# Mutating a nanobody against Rpo11

The target was DNA-directed RNA polymerase subunit Rpo11.

Target sequence: MEVELRDLTKKEANLSILGGDIAVLYIIQDKLLRSSTTEFAGVITRHPLTNDLWMRVVSSKPLKDIIKATDTAISEATELKKLLASKIKVN

Starting nanobody, numbered sequentially along the chain: QLQLVESGGGLVQAGGSMRLSCAASGSITNKLMGWHRQAPGKQRELVAAIVNTIATYDDSVKGRFTISRDNTKNTVYLQMNSLKVEDTAVYYCARIRLGYSEGGNYWGQGTQVTVSS

Backbone model:
Amino acid sequence: MEVELRDLTKKEANLSILGGDIAVLYIIQDKLLRSSTTEFAGVITRHPLTNDLWMRVVSSKPLKDIIKATDTAISEATELKKLLASKIKVN
Amino acid sequence: QLQLVESGGGLVQAGGSMRLSCAASGSITNKLMGWHRQAPGKQRELVAAIVNTIATYDDSVKGRFTISRDNTKNTVYLQMNSLKVEDTAVYYCARIRLGYSEGGNYWGQGTQVTVSS
């Protein structure tokens, strides 16, 4: 998955995503919408016949919100991995 | 593969100032760069980030810390003023990669900052 920051202002960020799984974007959207500073987070299909996805984020601090959302998602995935490793014994 | 090396950490009295540097092994032009920190027993958290001319800060450091960069030296800086004991942590330089990432952020080894009262 390749992510490009297309536009960034004080109130809005637009991301272009190439080769990504839309489910990953919905996970990030969920984290963004839990933030009190995020007014809008949406996944947009730019071309219905291609895998060209955009994400639009409206926030008082869009860059910070996006970075924190991805940090949180990675942290939760890491903690789940550690939990599974501690409970699965491999001979 | 971008390698990052932090420097400038150490011991400082509360109210003091310190500047951290992060030397990158390659170009940082147009790349999202930042600083995270990790206090003992806590998760690594964002302190500041910069892309082009736009910078953002965690609320706990806003007004006290300034992120900057020199693209000709491939170096990112964190100027830390009015330091508090609560700023004590290992500070990590990062090449931040948004969304789904192959291997996640690129991290430096970290530099210890200790603020004494």

All structures and binding effects described here were computed, not measured.

## 1. Leu98 to Gly

The binder's Leu98, in CDR3, rested against target Val3, Ile66 and Ile67. For its mutation to Gly, the model reported severely impaired binding, and the starting sequence remained the working design. No reliable complex emerged. Glycine probably left a hydrophobic gap and loosened the loop.

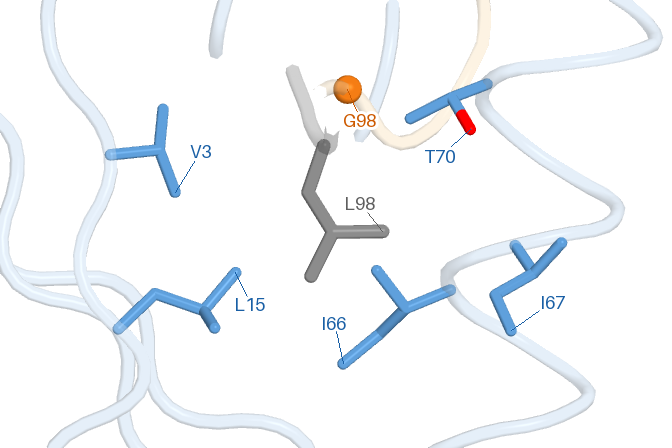
Leu98 (gray) to Gly (orange), overlaid on the earlier pose with target Val3, Ile66 and Ile67 (blue). Throughout, dashed lines are the polar contacts of just the one model drawn; only those that persist from model to model count as bonds in the text.

## 2. Leu32 to Met

Leu32, in CDR1, touched target Leu63 and Ile67. If it became Met, the binder was predicted to bind far worse, so Leu stayed. The variant could not be placed with confidence; perhaps flexible methionine fitted this helix less snugly than branched leucine.

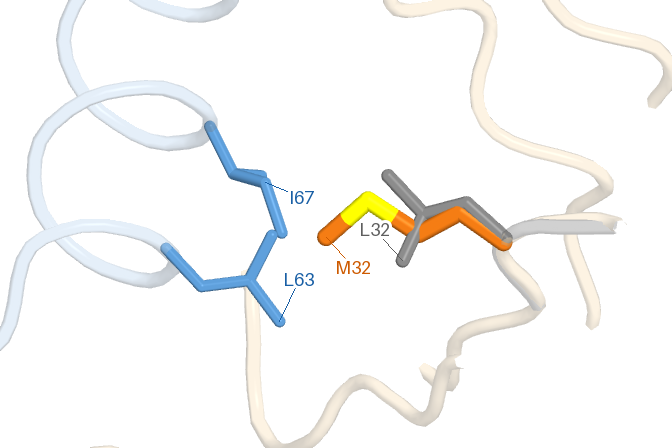
Leu32 to Met, overlaid near target Leu63 and Ile67.

## 3. Thr56 to Ile and Asp58 to Glu

In CDR2, Thr56 lay against target Leu63 and Lys64, while Asp58 formed a salt bridge with target Lys68. Introduced into the working design, these mutations produced a large predicted loss in binding and were dropped. The binding geometry was uncertain, and this variant alone could not separate their effects.

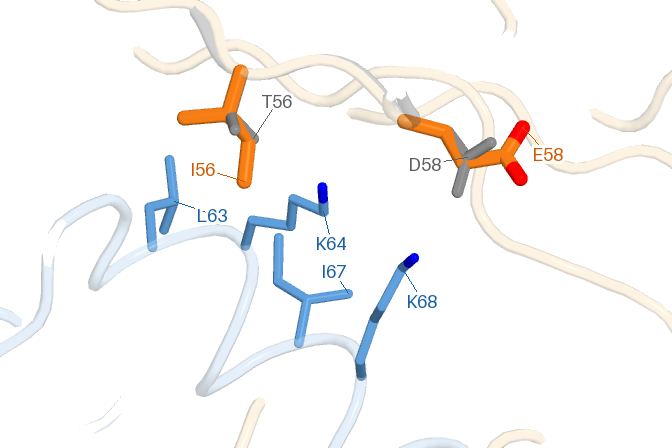
Thr56 to Ile and Asp58 to Glu, overlaid near target Leu63, Lys64 and Lys68.

## 4. Tyr100 to Leu

Tyr100, in CDR3, contacted target Met1. The binder with Leu here was expected to bind more avidly, and became the working design. Leu100 met target Val24, Ile27, Ala73 and Ile74, and binder Leu98 gained contact with target Thr70. The smaller aliphatic side chain apparently suited a hydrophobic patch between helices that tyrosine had not used.

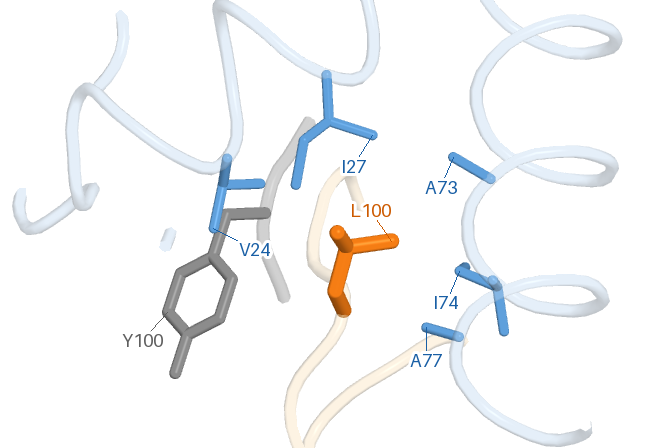
Tyr100 to Leu near target Val24, Ile27, Ala73 and Ile74, with the old binder overlaid on the new pose.

## 5. Asp58 to Glu

Asp58, the partner of target Lys68, was now mutated alone. Glu at this CDR2 position had an essentially neutral influence on predicted binding, and Asp was retained. The salt bridge persisted despite the longer side chain. This cast suspicion on Thr56 to Ile in variant 3, although the backgrounds differed.

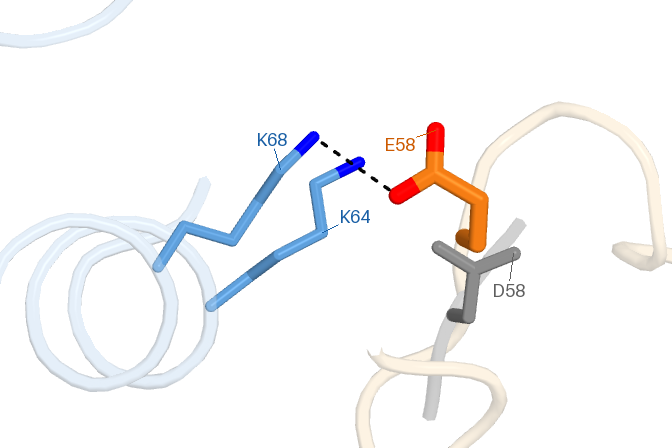
Asp58 to Glu, with target Lys64 and Lys68.

## 6. Arg97 to Lys and Leu98 to Arg

In CDR3, Arg97 had no stable target contact, whereas Leu98 touched target Val3, Ile66 and Thr70. The modelled interaction with the double variant suffered badly, and neither mutation was kept. No dependable structure resulted. Burying arginine's charge in a largely nonpolar site was a plausible cause, though not an isolated one.

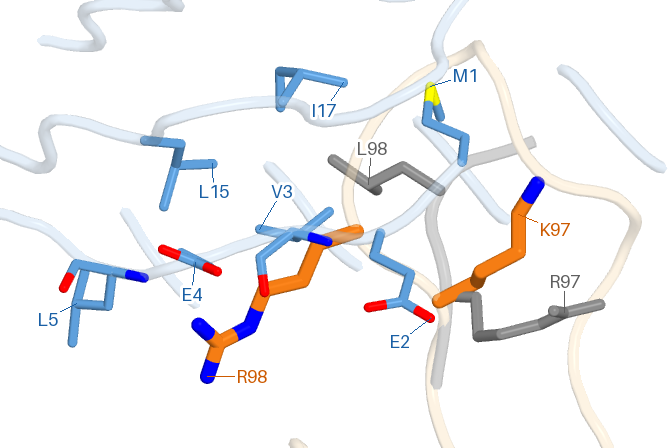
Arg97 to Lys and Leu98 to Arg, overlaid near target Glu2, Val3 and Leu15.

## 7. Leu100 to Tyr and Gly104 to Asp

Leu100 covered target Val24, Ile27, Ala73 and Ile74; Gly104, also in CDR3, made no lasting contact. Model output for this pair indicated greatly impaired binding, and both were discarded. The binder had no convincing placement. Because the starting design had accommodated Tyr100, Asp104 probably added harm, perhaps by restricting the loop's backbone.

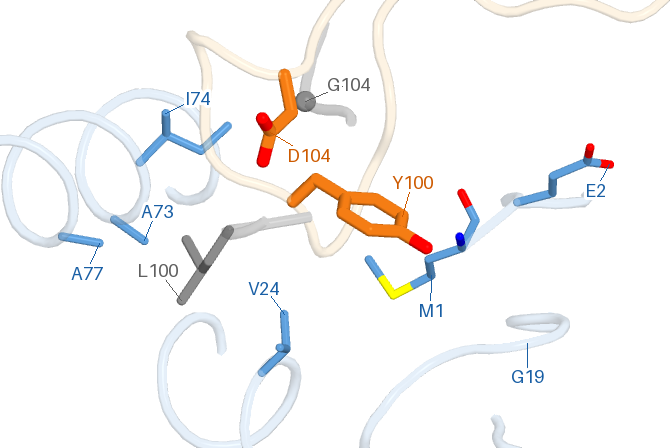
Leu100 to Tyr and Gly104 to Asp, overlaid near target Met1, Val24 and Ile74.

## 8. Gly99 to Leu

Gly99, in CDR3, only grazed target Met1 and Ile74. If Leu replaced it, the binder was predicted to bind about equally well, so Gly remained. Leu99 leaned on target Met1, but contact with a chain terminus may have been worth little.

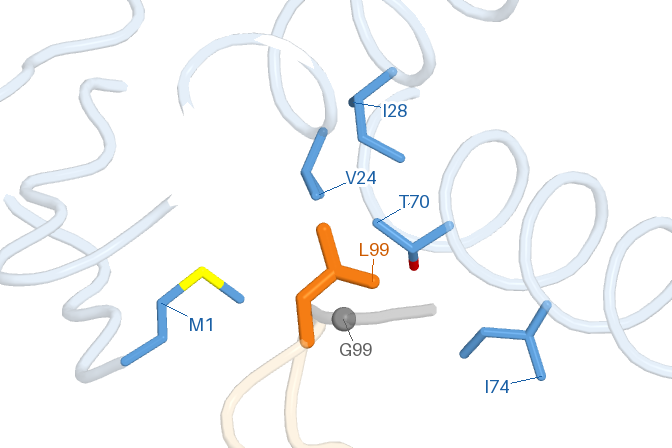
Gly99 to Leu, with target Met1, Thr70 and Ile74.

## 9. Asp58 to Glu and Leu98 to Val

Asp58 paired with target Lys68, and Leu98 touched target Val3, Ile66 and Thr70. Introduced together, the mutations produced a loss in computed binding and were not adopted. Glu58 kept the salt bridge, but Val98 no longer reached Thr70. Elsewhere, binder Val51 gained target Leu5, while binder Leu46 and Leu100 lost target Lys68 and Ile27, respectively. Since Glu58 alone had been neutral, valine's shorter reach was the likely cause.

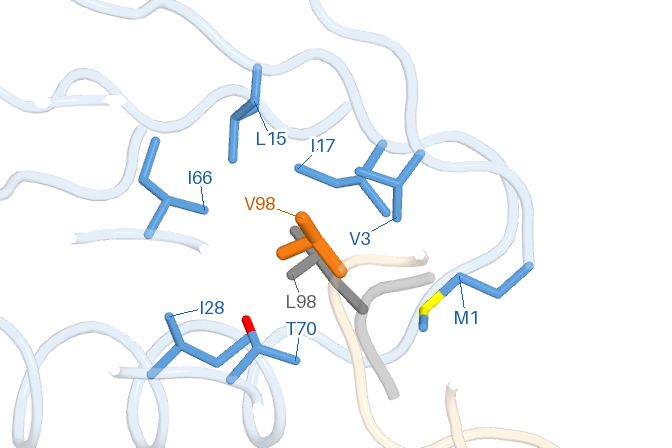
Leu98 to Val, with target Val3, Ile66 and Thr70.

## 10. Val51 to Phe and Tyr57 to Gln

In CDR2, Val51 lightly brushed target Leu5 and Leu63, as Tyr57 did target Lys64. The binder with both mutations was expected to bind more tightly, and became the working design. Phe51 settled against target Leu5 and Leu8, while Gln57 only skimmed target Lys61 and Lys64. The ring may have filled vacant hydrophobic space, but neither mutation was tested alone.

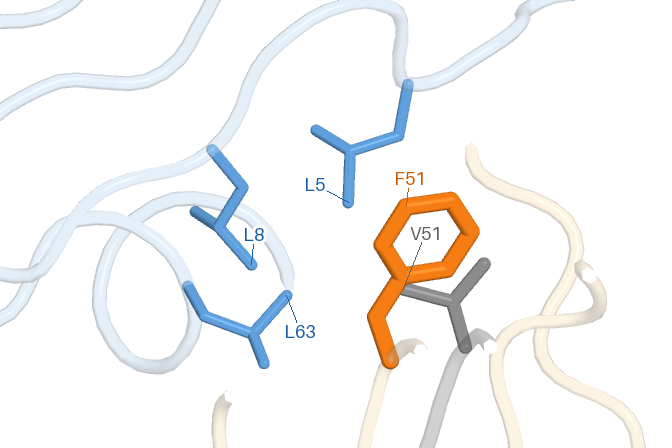
Val51 to Phe, with target Leu5, Leu8 and Leu63.

## 11. Glu102 to Lys

Glu102 had no persistent partner on the target. This charge reversal within CDR3 disfavored predicted binding and was set aside. Lys102 also lacked a partner, and binder Leu98 lost target Thr70. Direct contacts at position 102 did not explain the result; the loop may have shifted.

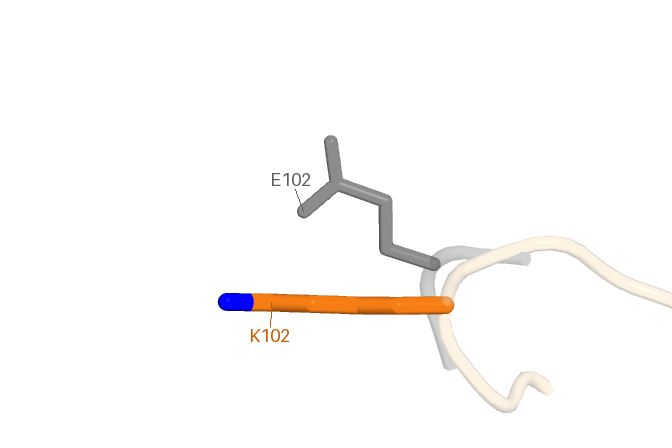
Glu102 to Lys, with no target residue near enough to draw.

## 12. Gly103 to Glu

Neighboring Gly103 likewise made no stable target contact. The modelled interaction with the Glu variant was practically unaffected, and the working design stood. Glu103 found no partner either, and presumably faced solvent.

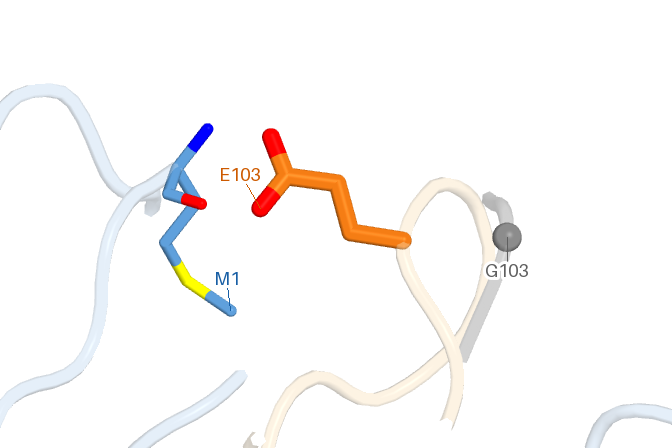
Gly103 to Glu, with target Met1.

## 13. Ile54 to Trp

Ile54, in CDR2, touched Leu8 in a target loop. For Trp, the model reported impaired binding, so Ile was kept. Trp54 spread across target Leu8, Thr9 and Lys10 and hydrogen-bonded to the Leu8 backbone. These added contacts did not account for the loss, though accommodating the bulky ring may have carried a cost.

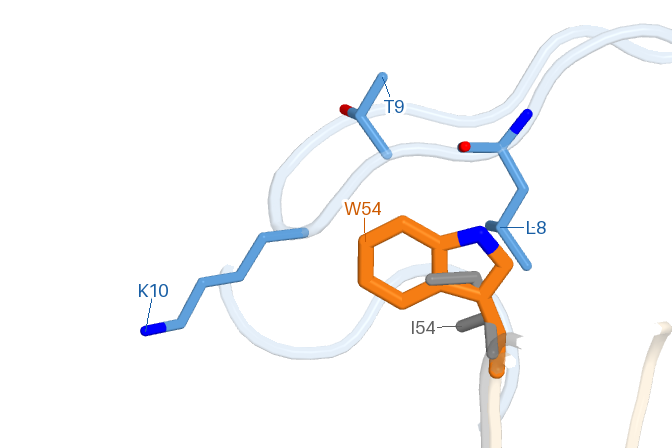
Ile54 to Trp, with target Leu8, Thr9 and Lys10.

## 14. Asn30 to Gly, Gln57 to Ala, Gly99 to Val and Ser101 to Pro

Asn30, in CDR1, had no steady contact. The others made glancing ones: Gln57 with target Lys61 and Lys64, Gly99 with target Val3 and Ile74, and Ser101 with target Met1. If all four mutations were made, the binder was predicted to bind far better, and this variant became the working design.

Gly30 and Ala57 behaved like their predecessors, Val99 lay against target Glu2, and Pro101 grazed target Ile74 and Ala77. Binder Arg97 gained a salt bridge to target Glu2, while Leu98 and Leu100 formed backbone-to-backbone hydrogen bonds with target Val3 and Met1, respectively. In exchange, Leu98 lost target Ile67, and Leu100 lost target Ile27 and Ala73. Valine and proline may have stiffened CDR3 for strand-like pairing with the target's N-terminus, but no single mutation could be credited.

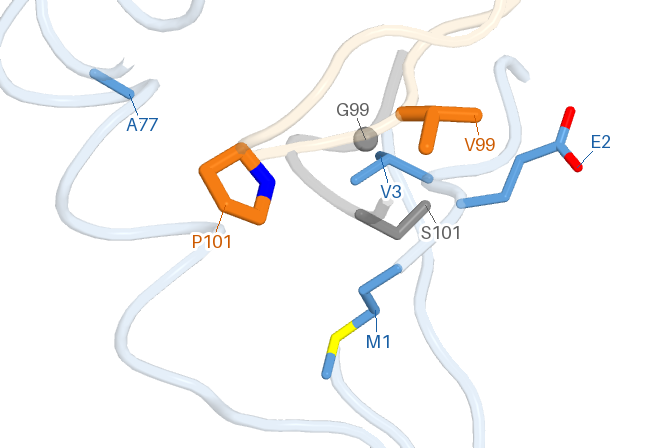
Gly99 to Val and Ser101 to Pro, with target Met1, Glu2, Val3 and Ala77.

## 15. Ile54 to Phe, Asp58 to Arg, Val99 to Ile and Leu100 to Ile

Ile54 touched target Leu8 and Thr9, Asp58 paired with target Lys68, and Val99 met target Glu2. Leu100 hydrogen-bonded to target Met1 and contacted target Val24, Ile28 and Thr70. Introduced into the working design, the mutations produced a steep predicted loss in binding and were rejected. No trustworthy complex was obtained. Arg58 might have repelled target Lys68, although any of the four could have contributed.

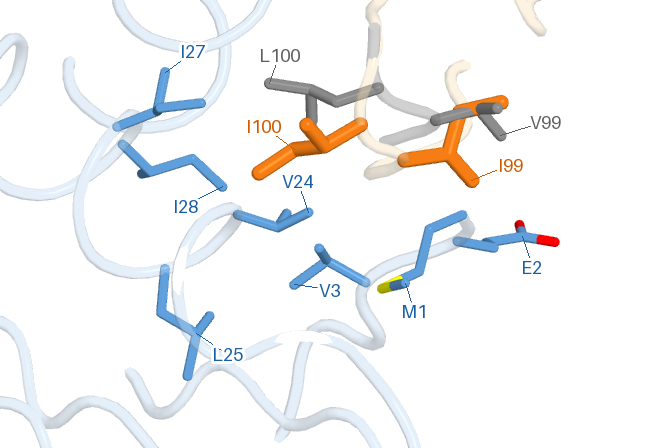
Val99 to Ile and Leu100 to Ile, overlaid near target Met1, Glu2, Val24 and Ile28.

## 16. Phe51 to Trp and Leu98 to Tyr

Phe51 sat among target Leu5, Leu8 and Leu63. Leu98 touched target Val3, Ile66 and Thr70, besides its backbone bond to Val3. The binder with both mutations was expected to bind far less avidly, and neither was carried forward. Its position on the target was unresolved; either larger side chain may have crowded its site.

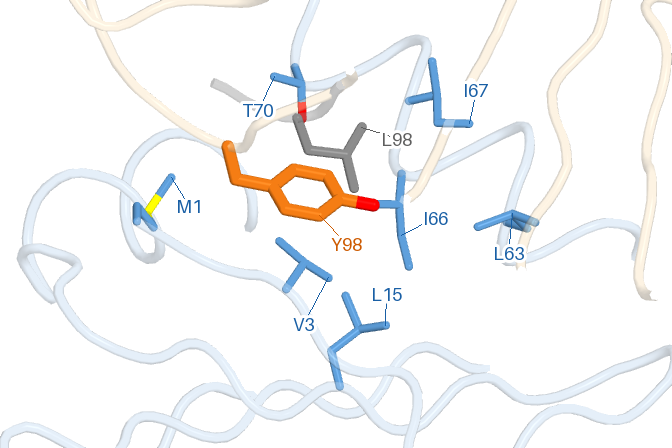
Leu98 to Tyr, with target Val3, Ile66 and Thr70.

## What Rpo11 wants from a binder

Variant 14 was the best design, with a confidently modelled interface and far better predicted binding than the start. It carried Asn30 to Gly, Val51 to Phe, Tyr57 to Ala, Gly99 to Val, Tyr100 to Leu and Ser101 to Pro.

Final sequence: QLQLVESGGGLVQAGGSMRLSCAASGSITGKLMGWHRQAPGKQRELVAAIFNTIATADDSVKGRFTISRDNTKNTVYLQMNSLKVEDTAVYYCARIRLVLPEGGNYWGQGTQVTVSS

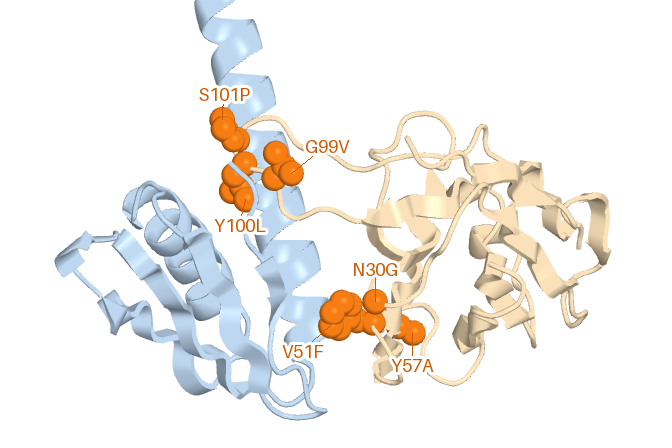
The final complex, with the target pale blue, the binder pale orange and side chains differing from the start as orange spheres.

The predictions favored closely sized hydrophobic side chains: Leu98 against target Val3, Ile66 and Thr70; Leu100 against target Val24, Ile28 and Thr70; and Leu32 against target Leu63 and Ile67. Phe51 and Ile54 covered the surface around target Leu8, while Leu46 and Thr56 lined the helix bearing target Leu63 and Ile67.

Polar contacts completed the favored interface. Binder Asp58 paired with target Lys68, where Glu also served; Asp59 with target Lys61 and Lys64; His36 with target Asp71; and Arg97 with target Glu2. A CDR3 containing Val99 and Pro101 bonded through its backbone to the target's N-terminus.

The predictions disfavored shrinking Leu98, and placing Met at 32, Trp at 54, Tyr at 100 or Lys at 102. Arg or Tyr at 98, Trp at 51, Ile at 56, Arg at 58 and Asp at 104 were also suspect, though tested only in combinations.